Engineer: The target is a FabA/FabZ beta-hydroxyacyl-(acyl-carrier-protein) dehydratase from Sporocytophaga, or one domain of it: MLQEKNFYKVQAVEPVTEGSLKVRVELNEKHKIFEGHFPGNPVVPGVCMVQMIKEMLSSVLEKELTLVTGDNLKFMNIVNPEVNKFLDFDINYKQLEDSVIKVNNTIFFEDKVFFKFSGTFK

The starting binder is a nanobody: QVQLQESGGGLVQAGGSLRLSCAASGYVSIINKTGWYRQAPGKEREFVAAINIVSGINYADSVKGRFTISRDNAKNTVYLQMNSLKPEDTAVYYCAAGELGGKEYGYWGQGTQVTVSS

This is the structural model for those sequences.
């Protein structure tokens, strides 16, 4: 898990409404992933953003979730952890049929949107 | 970074009720889950009830239907309403809190004694 490997640290978590929560994280710009991705210009990989969503939702729901579908992934702006140290996750989820969870997420900070994801977990 | 303070324990006759409170202070915004554990003399600490930030609730089988956990976000306080108390509910009750992504409860209160007489 990325959280256990100190890729990010949760700073706050709060429910907004039913099926909606906000999580603020601090990225670790010195994480060894960024030595390879990319030397001299660190960029958060898209797969890490989806993994963070999975970890947050798994923890909040107290379920071990697995990604089933990535229905829509939009890369709006590059996340450089040296400049974009803090990220806000706006997570909307709905429990559908048998254990399937539909998710819509926006990753942003202040007025800048970095990533949008919709997909399903179980 | 998070401090938990229990209150509301005491002596009560079988069939009676008590309400325990767990007030959280400090960096409460990192708490994902708050729960109650209890430990009777000579026994291991056992899970009682827990509530998470999305109001998911779990109870131990031995307390289902008798105990109700709830949360007041304005006061950063979690309650355990204990009804139909039995002598076997006699224990020190501990409040515990865990952070988002934590494997276990990292924060614990000092405990409050609950004694149920027959």
């Amino acid at each position: 898990m990325l959280q256990e490997k100190n890729f990010y640290k949760v700073q706050a978590v709060e429910p907004v409404t039913e099926g909606s929560l906000k999580v603020r994280v601090e990225l670790n710009e010195k994480h060894k992933i960024f030595e390879g991705h990319f030397p001299g210009n660190p960029v958060v990989p898209g797969v890490c953003m989806v993994q963070m969503i999975k970890e947050m939702l798994s923890s909040v729901l107290e379920k071990e979730l697995t990604l089933v579908t990535g229905d829509n992934l939009k890369f709006m702006n590059i996340v450089n952890p040296e400049v974009n140290k803090f990220l806000d996750f706006d997570i909307n989820y709905k429990q559908l049929e048998d254990s399937v969870i539909k998710v819509n997420n926006t990753i942003f900070f202040e007025d800048k949107v970095f990533f949008k994801f919709s997909g399903t977990f179980k | 970074q998070v401090q938990l303070q229990e209150s509301g324990g005491g002596l009560v006759q079988a069939g009676g009720s008590l309400r325990l409170s767990c007030a959280a202070s400090g960096y409460v915004s990192i708490i994902n889950k708050t729960g109650w554990y209890r430990q009777a003399p000579g026994k291991e600490r056992e899970f009682v009830a827990a509530i998470n930030i999305v109001s998911g609730i779990n109870y131990a089988d031995s307390v289902k239907g008798r105990f109700t956990i709830s949360r007041d976000n304005a006061k950063n306080t979690v309650y355990l309403q204990m009804n139909s108390l039995k002598p076997e509910d006699t224990a020190v009750y501990y409040c515990a809190a865990g952070e988002l992504g934590g494997k276990e409860y990292g924060y614990w209160g000092q405990g409050t004694q609950v004694t149920v007489s027959s």

Where does it sit?

Analyst: Across a target strand bearing V10 and V13 and a helix bearing S59 and V60. The binder's CDR1 follows the strand, CDR2 reaches target V60 and E62, and CDR3 places L100 among the target's valines. Numbering is sequential along each chain, with no antibody scheme. All complexes here are models, and all outcomes are predictions rather than measurements. Each mutant is compared with the template, the best design so far.

Engineer: Does N52Q+L100F leave affinity intact?

Analyst: No, predicted affinity drops. Binder N52 hydrogen-bonds to target E62 and the V60 backbone, while the longer glutamine only rests against E62. Binder F100 reaches target L21 and M56 but loses the backbone hydrogen bond to Q3. Either mutation could be responsible.

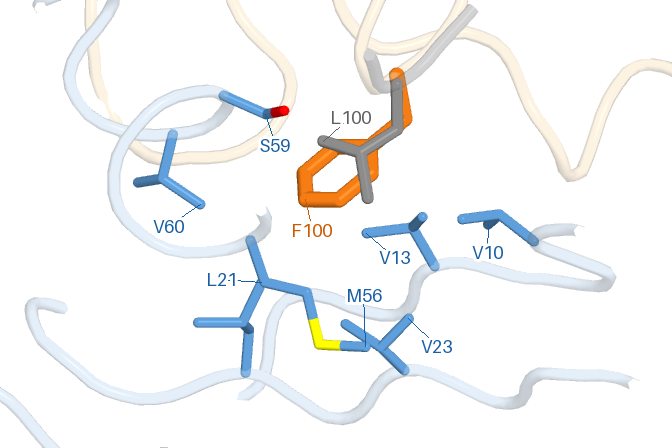
L100F among target V10, V13, L21, V23, M56 and V60, with the old side chain gray, the new one orange and target residues blue. Throughout, dashed lines are the polar contacts of just the one model drawn; the description keeps to bonds found in a majority of the models.

Engineer: Would binding be better or worse after S29I+I53V+L100T?

Analyst: Far worse, by prediction. The mutant has no reliable placement, so its contacts are unknown. In the template, binder I53 and L100 both cover target V13 and V60. Shrinking both and making one polar plausibly weakens that packing, though S29I may also contribute.

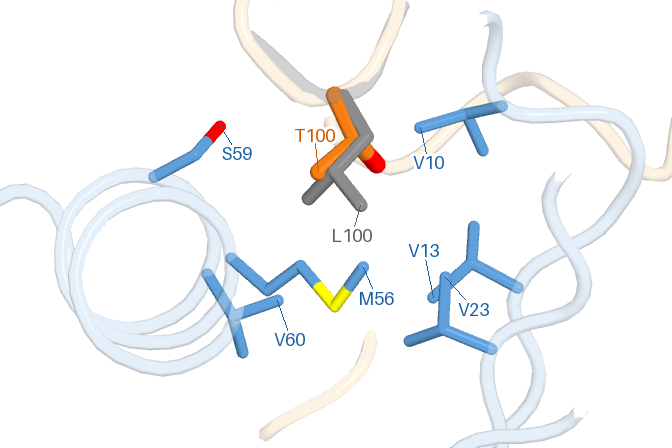
L100T laid onto the template's pose, with target V10, V13, V23 and V60.

Engineer: Does S29A+I30H+G101N lose or gain affinity?

Analyst: It is predicted to gain, and becomes the template. Binder N101 keeps the backbone bond to target S59 and adds hydrogen bonds to Q3 and Y8. Binder A29 retains its backbone pairing with target V13, which needs no serine hydroxyl. Binder H30 only grazes the strand and L100 loses its bond to target Q3, so G101N seems the likeliest contributor, though it is not isolated.

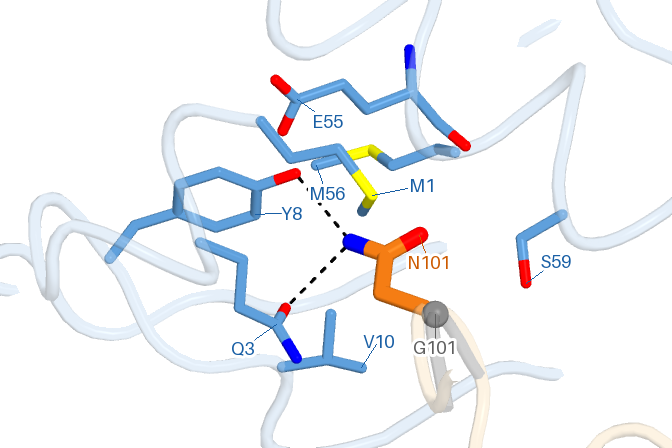
G101N with target M1, Q3, Y8 and S59.

Engineer: Would E99D+N101H make the binder better?

Analyst: Probably not; it looks far worse in the model. Binder H101 still bonds to target Q3 and now meets K9, but loses the bonds to Y8 and S59. Binder D99 loses a faint contact, and N52 lets go of the target's V60 backbone. Although binder L100 regains its bond to target Q3, the histidine ring may fit poorly next door.

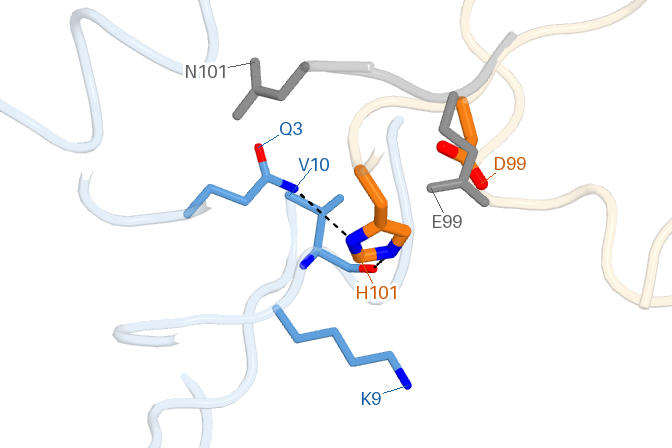
E99D+N101H, with the template laid onto the new pose, near target Q3, K9 and V10.

Engineer: Hypothetically, would E99Y+L100P make binding worse or better?

Analyst: Much worse, the prediction says, and no dependable pose emerges. Binder E99 only brushes the target, whereas L100 fills a hydrophobic patch formed by target V10, V13, V23 and V60. Proline lacks leucine's reach and constrains the backbone, which could disrupt the loop, as could the bulky tyrosine.

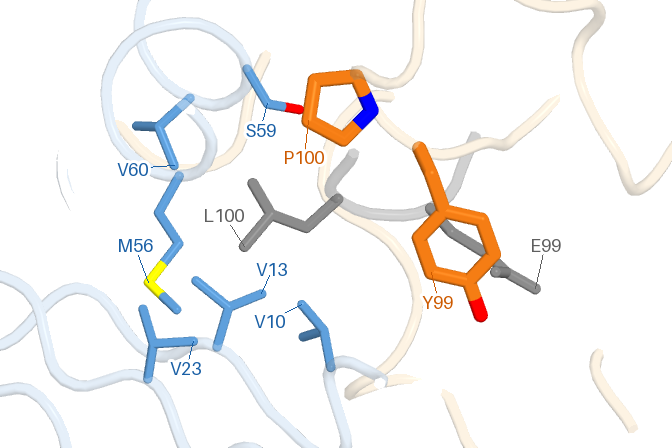
E99Y+L100P laid onto the template's pose, with target V10, V13, V23 and V60.

Engineer: Does H30T+N101L improve binding, or is it a liability?

Analyst: It improves predicted binding, and both mutations carry forward. Binder T30 settles against target V10 and Q11, which histidine only skims. Binder L101 trades side-chain hydrogen bonds for packing against target Q3, Y8, E55 and S59, keeping its backbone bond. A closer fit apparently outweighs losses elsewhere, including binder N32's bond to target S59.

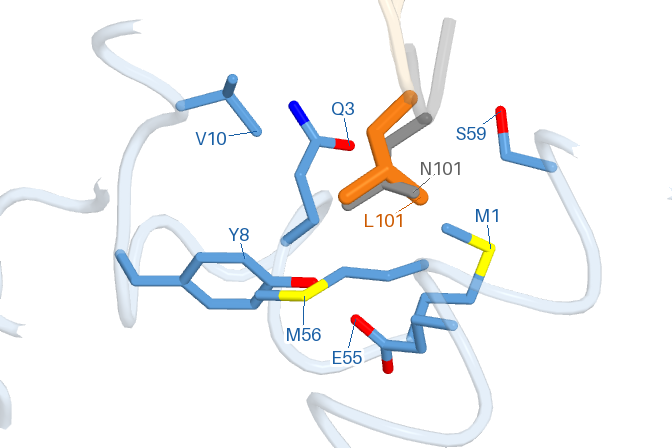
N101L with target Q3, Y8, E55 and S59.

Engineer: Does N32L+G102E leave affinity intact?

Analyst: Predicted affinity actually increases, making this the template. Binder L32 lies against target V60, where asparagine makes little contact, and a nonpolar partner should suit that valine. Binder E102 lightly touches target Q3 and S59, while binder L100 and L101 stop packing against that serine. The two mutations' shares cannot be separated.

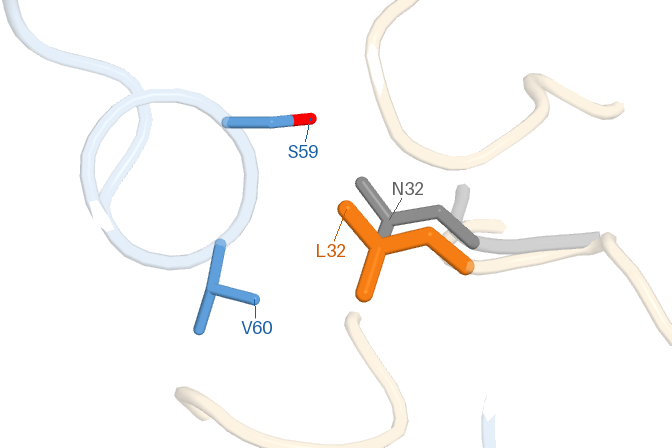
N32L beside target S59 and V60.

Engineer: Would binding be better or worse after N52R+K103N?

Analyst: Far worse, according to the model. Binder R52 forms a salt bridge with target E62 but loses asparagine's bond to the target's V60 backbone. Charge pairing may be a poor substitute for a short, precisely placed amide. K103N removes only a marginal contact, though it also removes a charge.

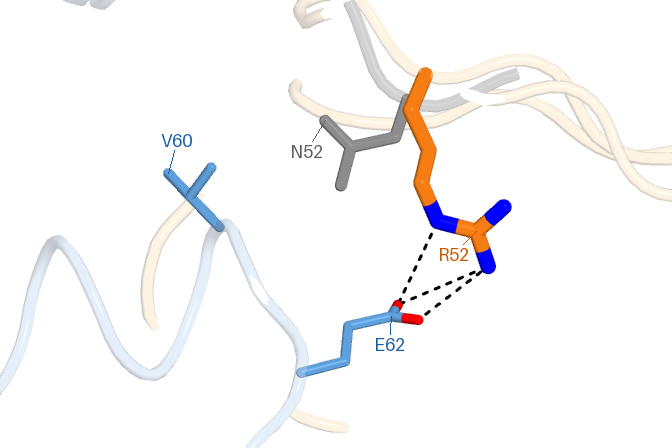
N52R beside target V60 and E62.

Engineer: Does T30G+L32R+I53L lose or gain affinity?

Analyst: It loses a great deal of predicted affinity, and its placement is uncertain. In the template, binder T30 covers target V10 and Q11, binder L32 covers target V60, and binder I53 meets target P15. Removing one side chain, charging another and reshaping the third could each spoil that packing.

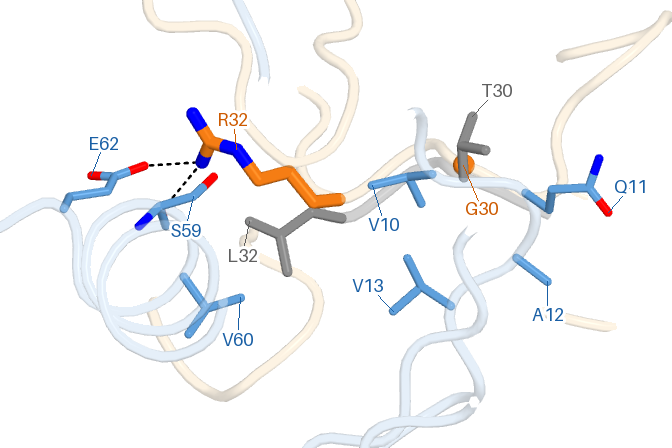
T30G+L32R with target V10, Q11, S59 and V60.

Engineer: Would G98K make the binder better?

Analyst: Probably, yes; it is predicted to bind better and becomes the template. Neither glycine nor lysine holds a steady target contact here, but binder K33 gains packing against target E62. The effect may be indirect, through loop shape or charge; the contacts do not settle it.

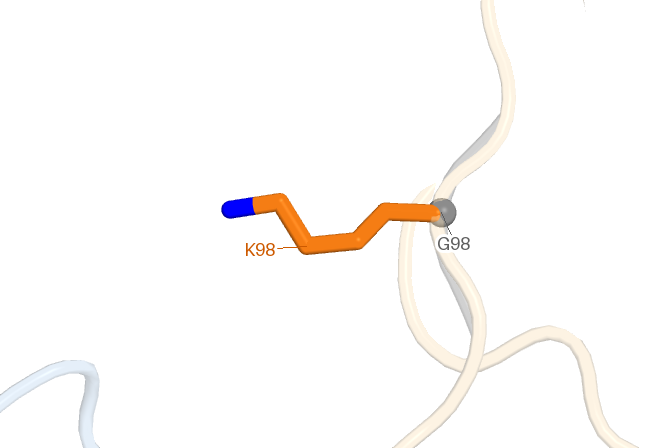
G98K, with no target residue close enough to draw.

Engineer: Hypothetically, would Y27L+L100W+K103R make binding worse or better?

Analyst: Far worse, as modeled. Binder Y27's packing and hydrogen bond to target Q11 disappear. Binder W100 touches more of the target than leucine does but loses target V23, and binder T30 and L32 lose their packing. The large ring may push CDR1 away, or CDR1 may need its tyrosine. K103R gives up only glancing contacts.

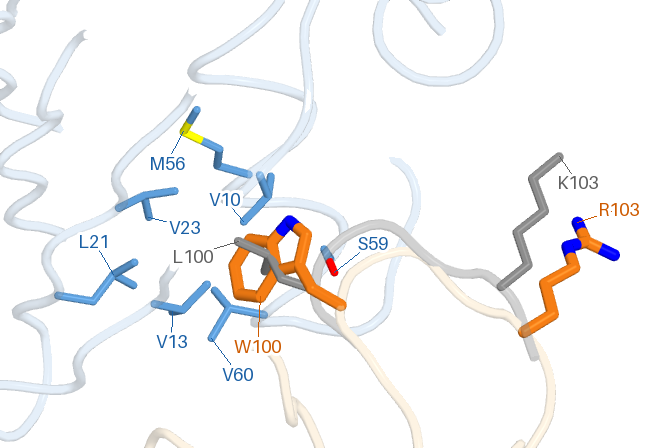
L100W+K103R with target V10, V13, L21, V23 and M56.

Engineer: Does I53L+L100S improve binding, or is it a liability?

Analyst: It's a large predicted liability, with no trustworthy pose. A small, polar serine presumably cannot replace leucine against target V10, V13 and V23. I53L also alters the side chain facing target V13 and P15, so it may share the cost.

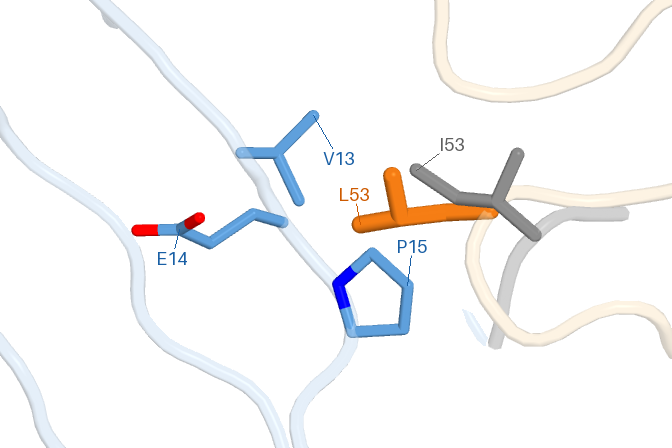
I53L laid onto the template's pose, with target V13, E14 and P15.

Engineer: Does N52L leave affinity intact?

Analyst: No, computed affinity drops. Leucine is close to asparagine in size, but its side chain cannot hydrogen-bond to target V60 or E62. Binder S55 also loses its bond to the target's V60 backbone, and binder V54 leaves target Y93. A new salt bridge from binder K98 to target E62 does not compensate. This lone mutation suggests that the amide matters.

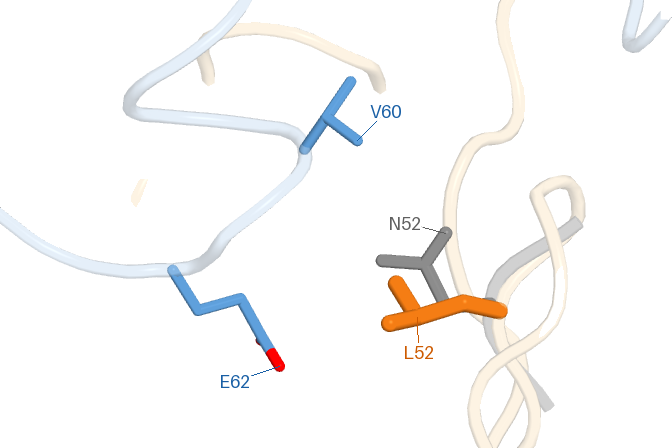
N52L beside target V60 and E62.

Engineer: Would binding be better or worse after T30V+L101N?

Analyst: Worse, the model suggests. Binder N101 recovers hydrogen bonds to target Q3 and Y8 but gives up leucine's packing against V10, E55 and M56. Binder V30 keeps target Q11 and loses V10. Covering this surface seems worth more than those polar bonds, although both mutations reduce the coverage.

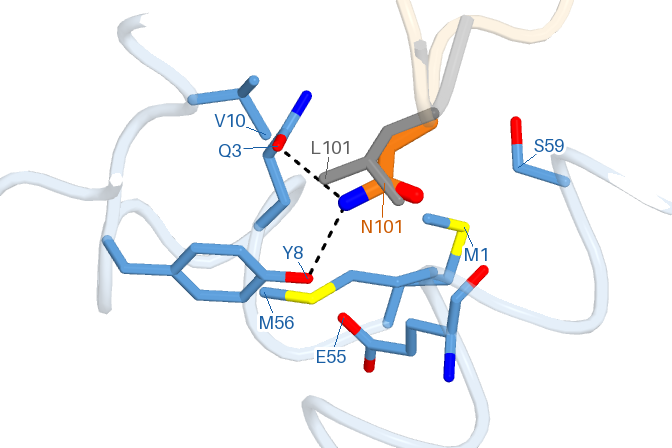
L101N with target Q3, Y8, V10, E55 and M56.

Engineer: Does I53F+V54W lose or gain affinity?

Analyst: It is expected to lose affinity. The rings touch more of the target, with binder F53 adding target E14 and L21, and binder W54 spreading along target T17 to S20 and bonding to the backbone there. But binder N52 and S55 both lose their bonds to the target's V60 backbone. The added bulk may displace CDR2 from that anchor.

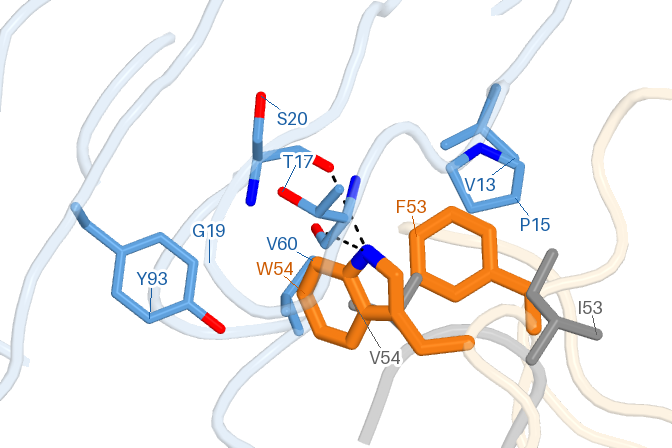
I53F+V54W, with the template laid onto the new pose, near target P15, T17, S20, V60 and Y93.

Engineer: Would V54Y+L100V make the binder better?

Analyst: Probably not; the prediction is far worse. Binder V100 keeps target V13 but loses V10 and V23, suggesting that hydrophobicity without reach is insufficient. Binder Y54 exchanges target Y93 for P15, and binder S55 loses its bond to target V60. Both sites may contribute.

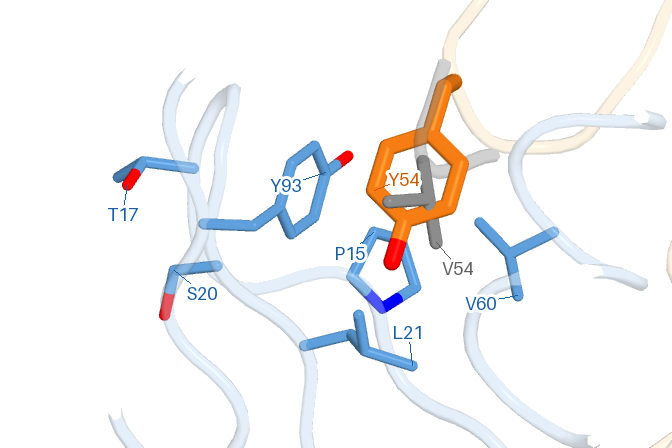
V54Y with target P15, L21, V60 and Y93.

Engineer: Hypothetically, would K103R alone make binding worse or better?

Analyst: Neither; predicted binding is about the same, so the template stays. Binder K103 only brushes target M1 and E4, and arginine finds no lasting contact. This points to the other two mutations as the likely trouble in Y27L+L100W+K103R.

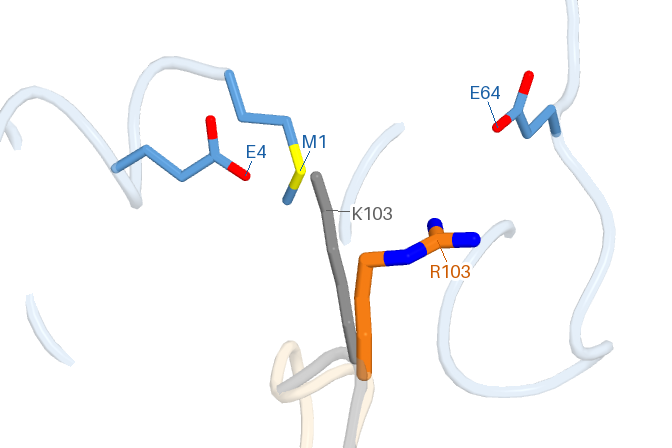
K103R with target M1, E4 and E64.

Engineer: Which design is best overall?

Analyst: The one carrying S29A+I30T+N32L+G98K+G101L+G102E. It has a confidently modeled interface and is predicted to bind far better than the start: QVQLQESGGGLVQAGGSLRLSCAASGYVATILKTGWYRQAPGKEREFVAAINIVSGINYADSVKGRFTISRDNAKNTVYLQMNSLKPEDTAVYYCAAKELLEKEYGYWGQGTQVTVSS

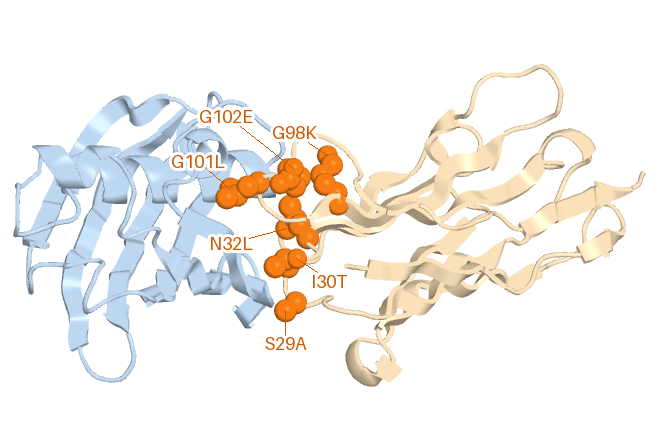
The final complex, with the target pale blue, the binder pale orange and side chains that differ from the start as orange spheres.

Engineer: What does this target want from a binder?

Analyst: The predictions favor medium-sized hydrophobic side chains bordered by hydrogen bonds to the target's backbone. In CDR3, binder L100 fits target V10, V13 and V23, while binder L101 covers target Y8, V10 and M56 and bonds through its backbone to S59. Binder E102 adds a hydrogen bond to target Q3. Lysine is favored over glycine at binder position 98, for unclear reasons, and position 103 accepts lysine or arginine.

In CDR1, binder Y27, A29 and T30 hold the target strand from V10 to V13, while binder L32 and K33 supply a nonpolar partner for target V60 and a positive charge for target E62. CDR2 favors a short amide at binder N52, which joins S55 in bonding to the target's V60 backbone, with compact I53 and V54 packing alongside.

The predictions argue against replacing binder L100 or N52, since every such mutant fares worse, although L100 is never changed alone. Mutants with aromatic rings at binder positions 53 and 54 also fare worse. Extra contacts seem not to pay here when they cost the bonds to the target's V60 backbone or the fit among its valines.